# Side-chain changes in a minibinder against the MnmE G domain

The target was the TrmE-type G domain of the tRNA modification GTPase MnmE from *Bordetella petrii*.

Target sequence: GLHVVLAGKPNVGKSSLLNALAGDDIAIVTPIAGTTRDKVVQEIHIDGVPLHIVDTAGLRDTDDTVESIGIARTWKEIERADVILHLQDATQPADELDAQIVARLPARTPLLTVFNKVDLLDQPFQAQAGQLGISAREGAGLDELRARLLALAG

Starting binder sequence: SDEDRRRLIAIARDMAEAVSGAAEVLISHLRAGDIREARRAAANLETRMVFARRIMRAQLREYERRRRERRRRGEPN

Modelled complex:
């Protein structure tokens, strides 16, 4: 299956996106034993193709030593990823935290910047290279996102 | 302020280094003769450049906004 890193600030709609992508096909994989800091890996299916989703919530600014160990395990999963989805709120400008998140991700891994909430824009979203506009709430752009993920899988 | 300038420069350096890393991946595939992977790496390089440009524009806007706010209060930039 395809390994996908879902990156983004806490307020951009990561959970809504996962729910919208999966519909009724969400399978939650029990964390592999090891630490209480292990990330839950979610498995979703799109047209029968399994996608393994690693949520990078641990990329927020924290200096806790225990959290640093959990971050190191998350980075190992990030290095295995086939694609990075960097989710943004289309109604807000990119800020320093967006830069920090992406700057820490591997340069070799394909990056797709996904702008959520495009339904709230005054003008239609215009994608540049490596960009896609969606509305997780209203479903806009999700068919194209699914198609791009399937193309990477196949 | 000097802190604001240093932060902007650090972000720019990080973005430039990331773009350079993507370019090195492309060069590596070209040297290996792996055309399919080179095409994929070239597309990723373009994506990373677009992202870096967008980030830098946003950060410059924020820097200038803070500079204008400091001028309004009579502080150095």
């Amino acid at each position: 299956g395809l390994h996908v890193v879902l990156a983004g600030k806490p307020n951009v709609g990561k959970s809504s996106l996962l729910n919208a992508l999966a519909g009724d096909d969400i399978a939650i994989v029990t964390p592999i034993a090891g630490t209480t800091r292990d990330k839950v890996v979610q498995e979703i299916h799109i047209d029968g193709v399994p996608l393994h989703i690693v949520d990078t919530a641990g990329l927020r600014d924290t200096d806790d030593t225990v959290e640093s160990i959990g971050i190191a395990r998350t980075w190992k999963e990030i290095e295995r990823a086939d694609v990075i989805l960097h989710l943004q709120d289309a109604t807000q400008p990119a800020d320093e935290l967006d830069a920090q998140i992406v700057a820490r991700l591997p340069a070799r891994t394909p990056l797709l910047t996904v702008f959520n909430k495009v339904d709230l824009l005054d003008q239609p979203f215009q994608a540049q290279a490596g960009q896609l506009g969606i509305s997780a709430r209203e479903g806009a752009g999700l068919d194209e996102l699914r198609a791009r993920l399937l193309a990477l899988a196949g | 302020s000097d802190e604001d300038r240093r932060r902007l420069i650090a972000i720019a350096r990080d973005m430039a280094e990331a773009v350079s890393g993507a370019a090195e991946v492309l060069i590596s595939h070209l040297r290996a003769g792996d055309i399919r992977e080179a095409r994929r790496a070239a597309a990723n390089l373009e994506t990373r450049m677009v992202f870096a440009r967008r980030i830098m524009r946003a950060q410059l806007r924020e820097y200038e906004r803070r500079r204008r706010e400091r001028r309004r209060r009579g502080e150095p930039n």

Every structure and every effect on binding described here was computed rather than measured.

## The binder's helices and the surface around target Glu96

Predicted engagement of the target intensified in the p.Arg7Ile variant, which became the incumbent, the design to build on and beat. In the binder's first helix, Arg7 had formed a salt bridge with target Glu96. Isoleucine kept only the packing, while binder Ile11 and Asp14 reached target Ala99, and binder Met15 reached target Val102. Closer seating of this helix may have outweighed the lost charge pair.

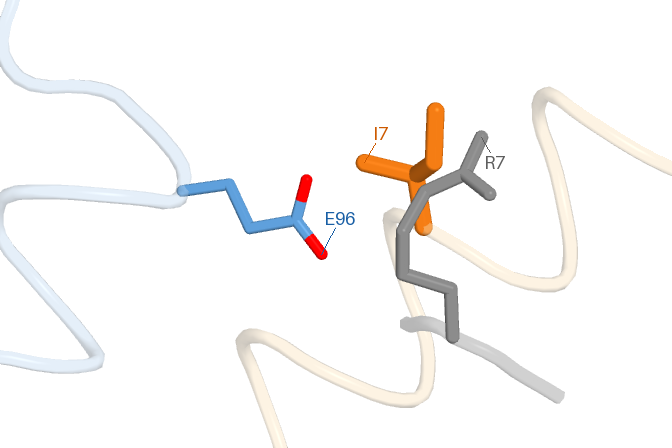
The p.Arg7Ile change beside target Glu96, with the old side chain gray, the new one orange and the target residue blue. Dashes in these pictures mark polar contacts in a single prediction; the text goes by what most predictions agree on, which may be fewer bonds.

With p.Ile11Thr and p.Ile55Thr, the binder ranked slightly above the incumbent in predicted binding and replaced it. Binder Thr11 only grazed target Glu96 and Ala99. On the second helix, Thr55 kept target Ala94 but let go of Asp95 and Ala99, while binder Gln59 picked up target Asp95. Neither bulky isoleucine seemed necessary, though their separate effects were unknown.

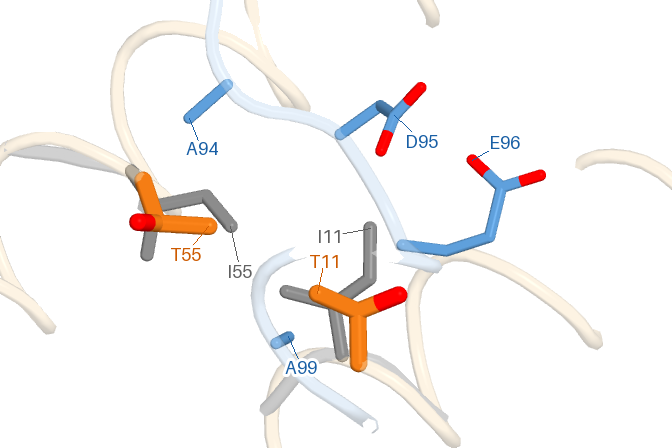
The p.Ile55Thr and p.Ile11Thr changes with target Ala94, Asp95, Glu96 and Ala99.

As a result of p.Met15Ile, p.Arg48Ile and p.Val50Phe, much predicted affinity was lost, and the incumbent stayed. Binder Met15 had rested on target Ala99, and binder Val50 on target Gln128. Binder Arg48 had hydrogen-bonded to the backbone of target Pro106 and Thr109, which an isoleucine side chain cannot do. That loss was a plausible cause, but the changes came together and the variant could not be placed reliably.

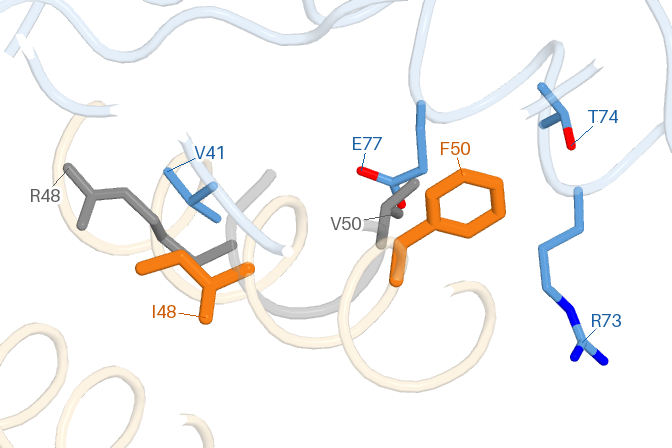
The p.Arg48Ile and p.Val50Phe changes near target Val41, Arg73, Thr74 and Glu77, with the old binder overlaid on the new pose.

## Along the binder's first helix

Modelled engagement waned in the p.Ala22Trp variant, which was set aside. Binder Ala22 had only brushed target Ala107, whereas tryptophan hydrogen-bonded to that residue's backbone and lay across target Arg108, Thr109 and Pro110. However, binder Ile7, Asp14 and Val25 all lost contacts, suggesting that the large ring shifted the helix.

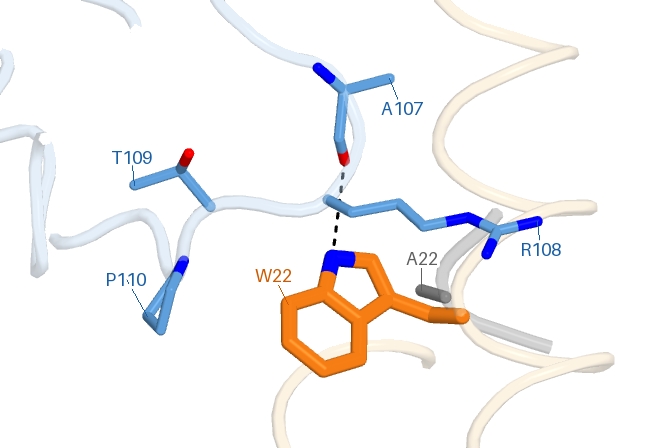
The p.Ala22Trp change beside target Ala107 through Pro110, with the old binder overlaid on the new pose.

With p.Ser1Asp and p.Ile7Arg, the binder was predicted to rank alongside the incumbent, which was retained. Binder position 1 made no lasting target contact in either form, and Arg7 restored the salt bridge to target Glu96. Isoleucine's earlier advantage may therefore have depended on the surrounding sequence.

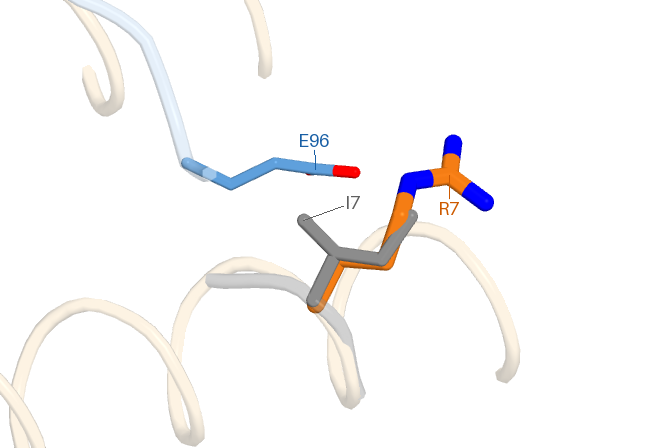
The p.Ile7Arg change beside target Glu96.

Predicted affinity was lost through p.Asp14Asn, p.Ala18Phe and p.Gln59Arg, and none was kept. Binder Asn14 added contact with target Gln100, while binder Arg59 reproduced glutamine's contacts. Binder Phe18 reached target Val102, Ala103 and Leu111, where alanine had hardly touched Ala103. Binder Asn44 and Arg48 both lost their hold on target Leu111, so the ring perhaps competed for an occupied surface, although its effect was not isolated.

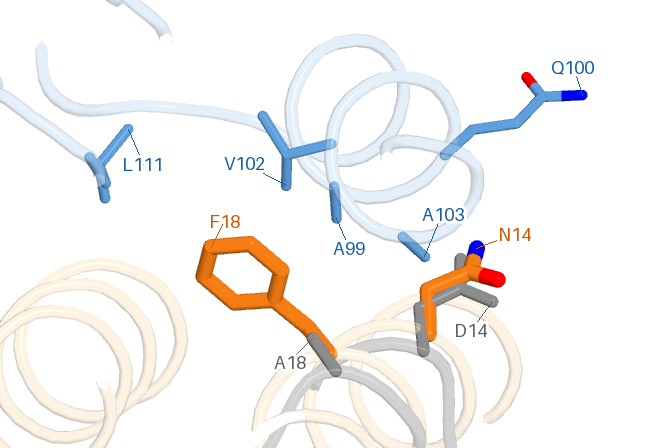
The p.Asp14Asn and p.Ala18Phe changes with target Ala99, Gln100, Val102, Ala103 and Leu111.

Computed engagement persisted essentially unchanged in the p.Thr11Val variant, so the incumbent kept Thr11. Valine, which has a methyl in place of threonine's hydroxyl, settled against target Glu96, while binder Phe51 lost target Leu111. Polarity at binder position 11 appeared to matter little.

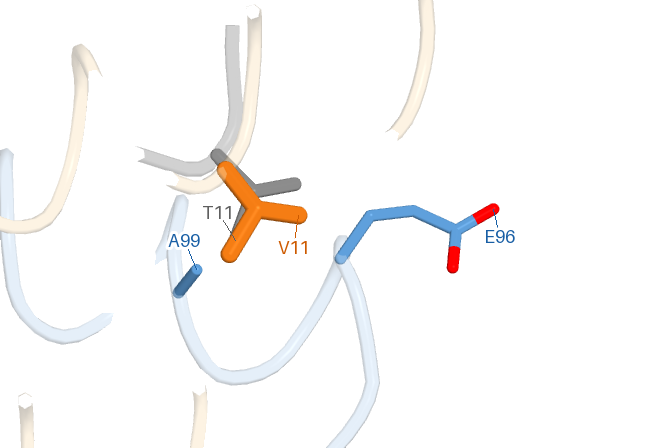
The p.Thr11Val change with target Glu96 and Ala99.

## The pocket at target His86

With p.Phe51Lys, the binder ranked far below the incumbent in predicted binding, and the change was rejected. Phe51, on the binder's second helix, had nestled among target His86, Asp98, Val102 and Leu111, where strands met a helix. The variant had no dependable binding orientation, possibly because burying a charge among partly nonpolar neighbours is costly.

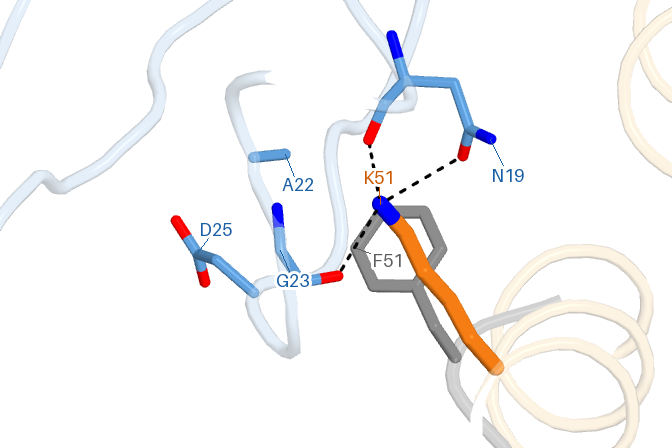
The p.Phe51Lys change near target Asn19, Ala22, Gly23 and Asp25, with the old binder overlaid on the new pose.

As a result of p.Phe51His, predicted affinity fell, and Phe51 stayed. Histidine still touched target His86, Val102 and Leu111 and added a hydrogen bond to His86, but no longer met Asp98. The bond apparently did not compensate for a smaller, more polar ring.

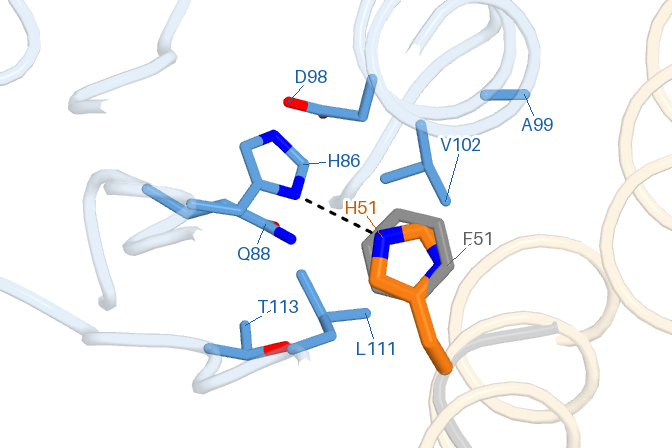
The p.Phe51His change amid target residues including His86, Asp98, Val102 and Leu111.

Engagement by the p.Phe51Ser variant was predicted to weaken, leaving the incumbent in place. Serine made only glancing contact with target Val102 and probably left the ring's space unfilled.

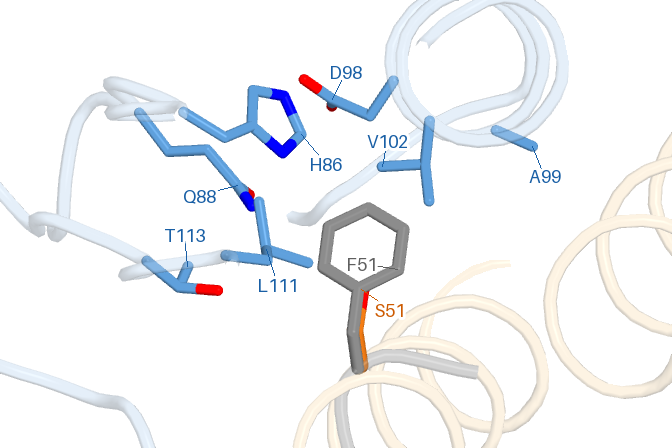
The p.Phe51Ser change amid target residues including His86, Asp98, Val102 and Leu111.

## The pocket and its flanking loops

With p.Ala22Met and p.Thr55Val, the binder was predicted to rank far below the incumbent, and both changes were dropped. Binder Met22 leaned more fully on target Ala107, and binder Val55 touched target Ala94 as threonine had. Binder Asp14 lost target Ala99 and Ala103, and binder Arg48 lost target Ala107. Bulk at position 22 was again suspect, but the contacts did not clearly explain so large a fall.

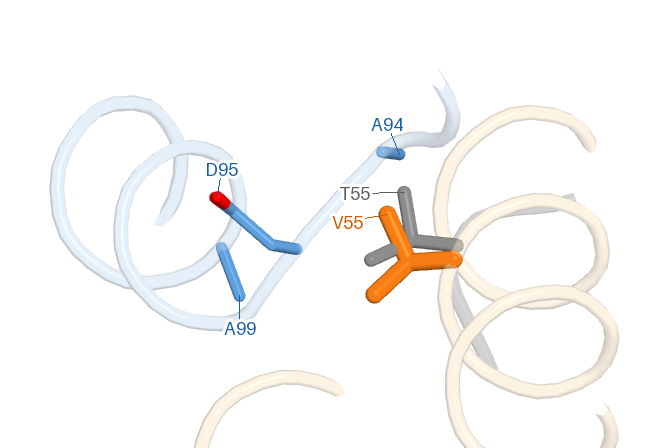
The p.Thr55Val change with target Ala94, Asp95 and Ala99.

Computed affinity was lost with p.Asp14Val and p.Ala58Asn, so the incumbent stood. Binder Val14 kept target Ala99 but not Ala103, while binder Asn58 met target Pro93 just as alanine had. Valine's branching suits helices poorly and may have contributed, though either change could have been responsible.

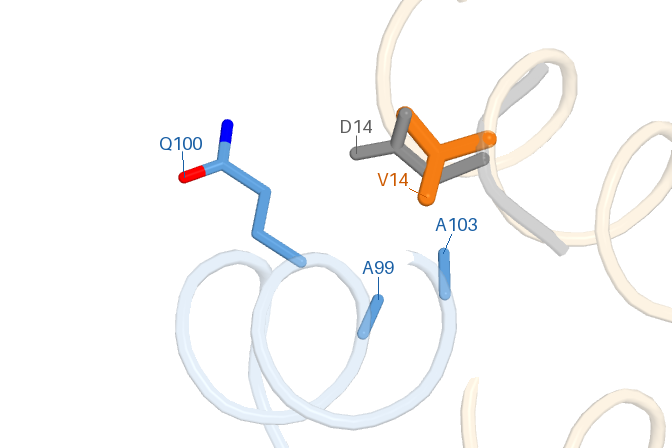
The p.Asp14Val change with target Ala99, Gln100 and Ala103.

Predicted engagement by the variant carrying p.Ala10Arg, p.Ser28Glu and p.Arg54Gln intensified, making it the new incumbent. Binder positions 10 and 28 had lacked steady partners; now Arg10 skimmed target Gln100, and Glu28 formed a salt bridge with target Arg108. Binder Gln54 traded packing against target Phe115 for a hydrogen bond to target Gln131, and binder Arg53 bonded to target Gln128. Well-matched polar groups around the pocket probably helped, but no single change could be credited.

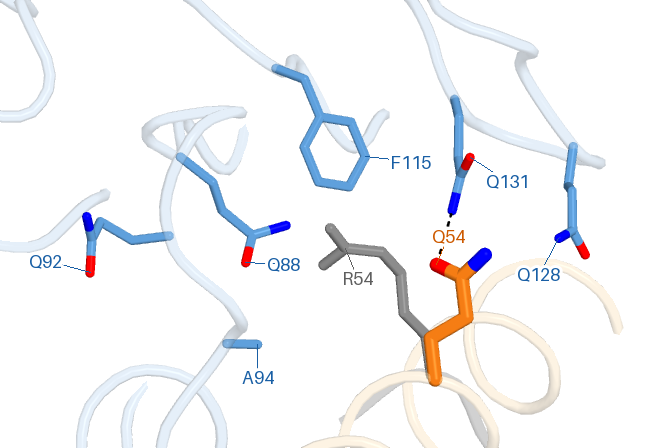
The p.Arg54Gln change amid target residues including Gln88, Phe115, Gln128 and Gln131.

With p.Phe51Lys in this new background, the binder ranked below the incumbent in predicted binding, and phenylalanine was retained. This time lysine entered the pocket and hydrogen-bonded to target His86, Gln88 and Thr113, but lacked the ring's contacts with target Ala94, Asp98 and Ala99. The bonds presumably failed to repay the lost packing and the cost of stripping water from a charge.

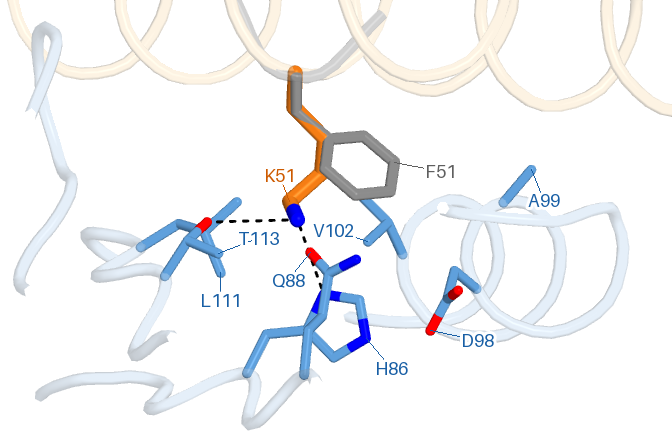
The p.Phe51Lys change amid target residues including His86, Gln88, Val102, Leu111 and Thr113.

As a result of p.Ile7His, p.Asn44Met and p.Arg53His, modelled affinity declined, and the variant was discarded. Binder His7 gained a hydrogen bond to target Glu96, but binder His53 lost the one to target Gln128. Binder Met44 lay against target Arg108 through Pro110, giving up asparagine's bonds to the backbone of target Ala107, Thr109 and Leu111. The polar losses together likely outweighed the gains.

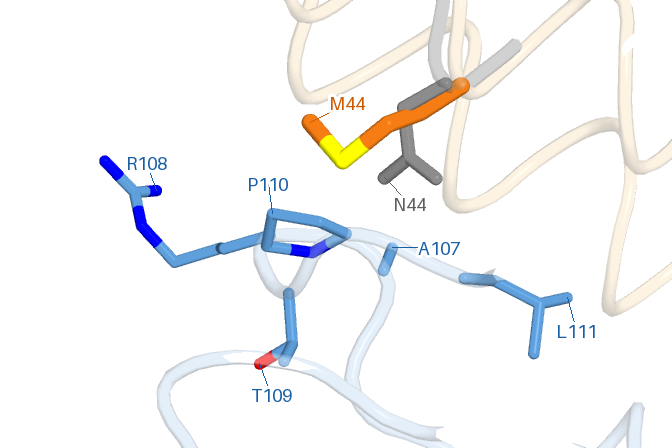
The p.Asn44Met change beside target Ala107 through Leu111.

## The interface as a whole

The best design carried p.Arg7Ile, p.Ala10Arg, p.Ile11Thr, p.Ser28Glu, p.Arg54Gln and p.Ile55Thr. It was predicted to bind far better than the start, with a confidently modelled interface.

Final binder sequence: SDEDRRILIRTARDMAEAVSGAAEVLIEHLRAGDIREARRAAANLETRMVFARQTMRAQLREYERRRRERRRRGEPN

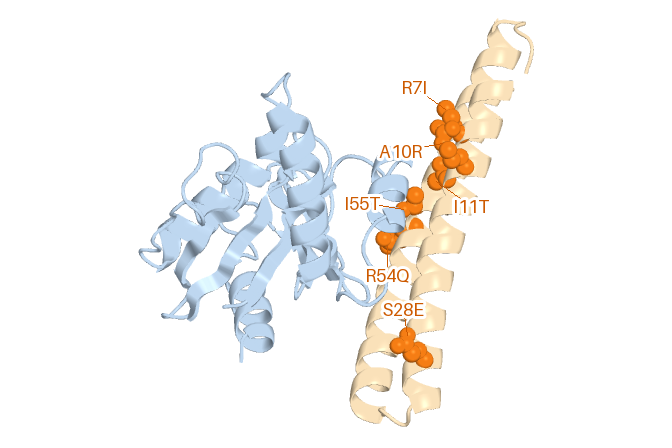
The whole final complex, with the target pale blue, the binder pale orange and side chains that differ from the start as orange spheres.

The predictions favored a nonpolar aromatic ring at binder position 51, against target His86 and Val102, where phenylalanine outranked histidine, serine and lysine. They also favored designs keeping the hydrogen-bonding side chains of binder Asn44 and Arg48 along the target backbone from Pro106 to Leu111. At the edges, the preferred design set an acid at binder position 28 opposite target Arg108, and polar binder Arg53 and Gln54 opposite target Gln128 and Gln131. These polar positions were only changed in combinations, so their individual worth remained uncertain.

Binder positions 7 and 11 tolerated some variety, whereas the predictions favored keeping Asp14 and Met15 against the target helix and small residues at positions 18 and 22. They argued against adding bulk there, replacing backbone-binding side chains with hydrophobic ones, or trading the pocket's phenyl ring for extra hydrogen bonds.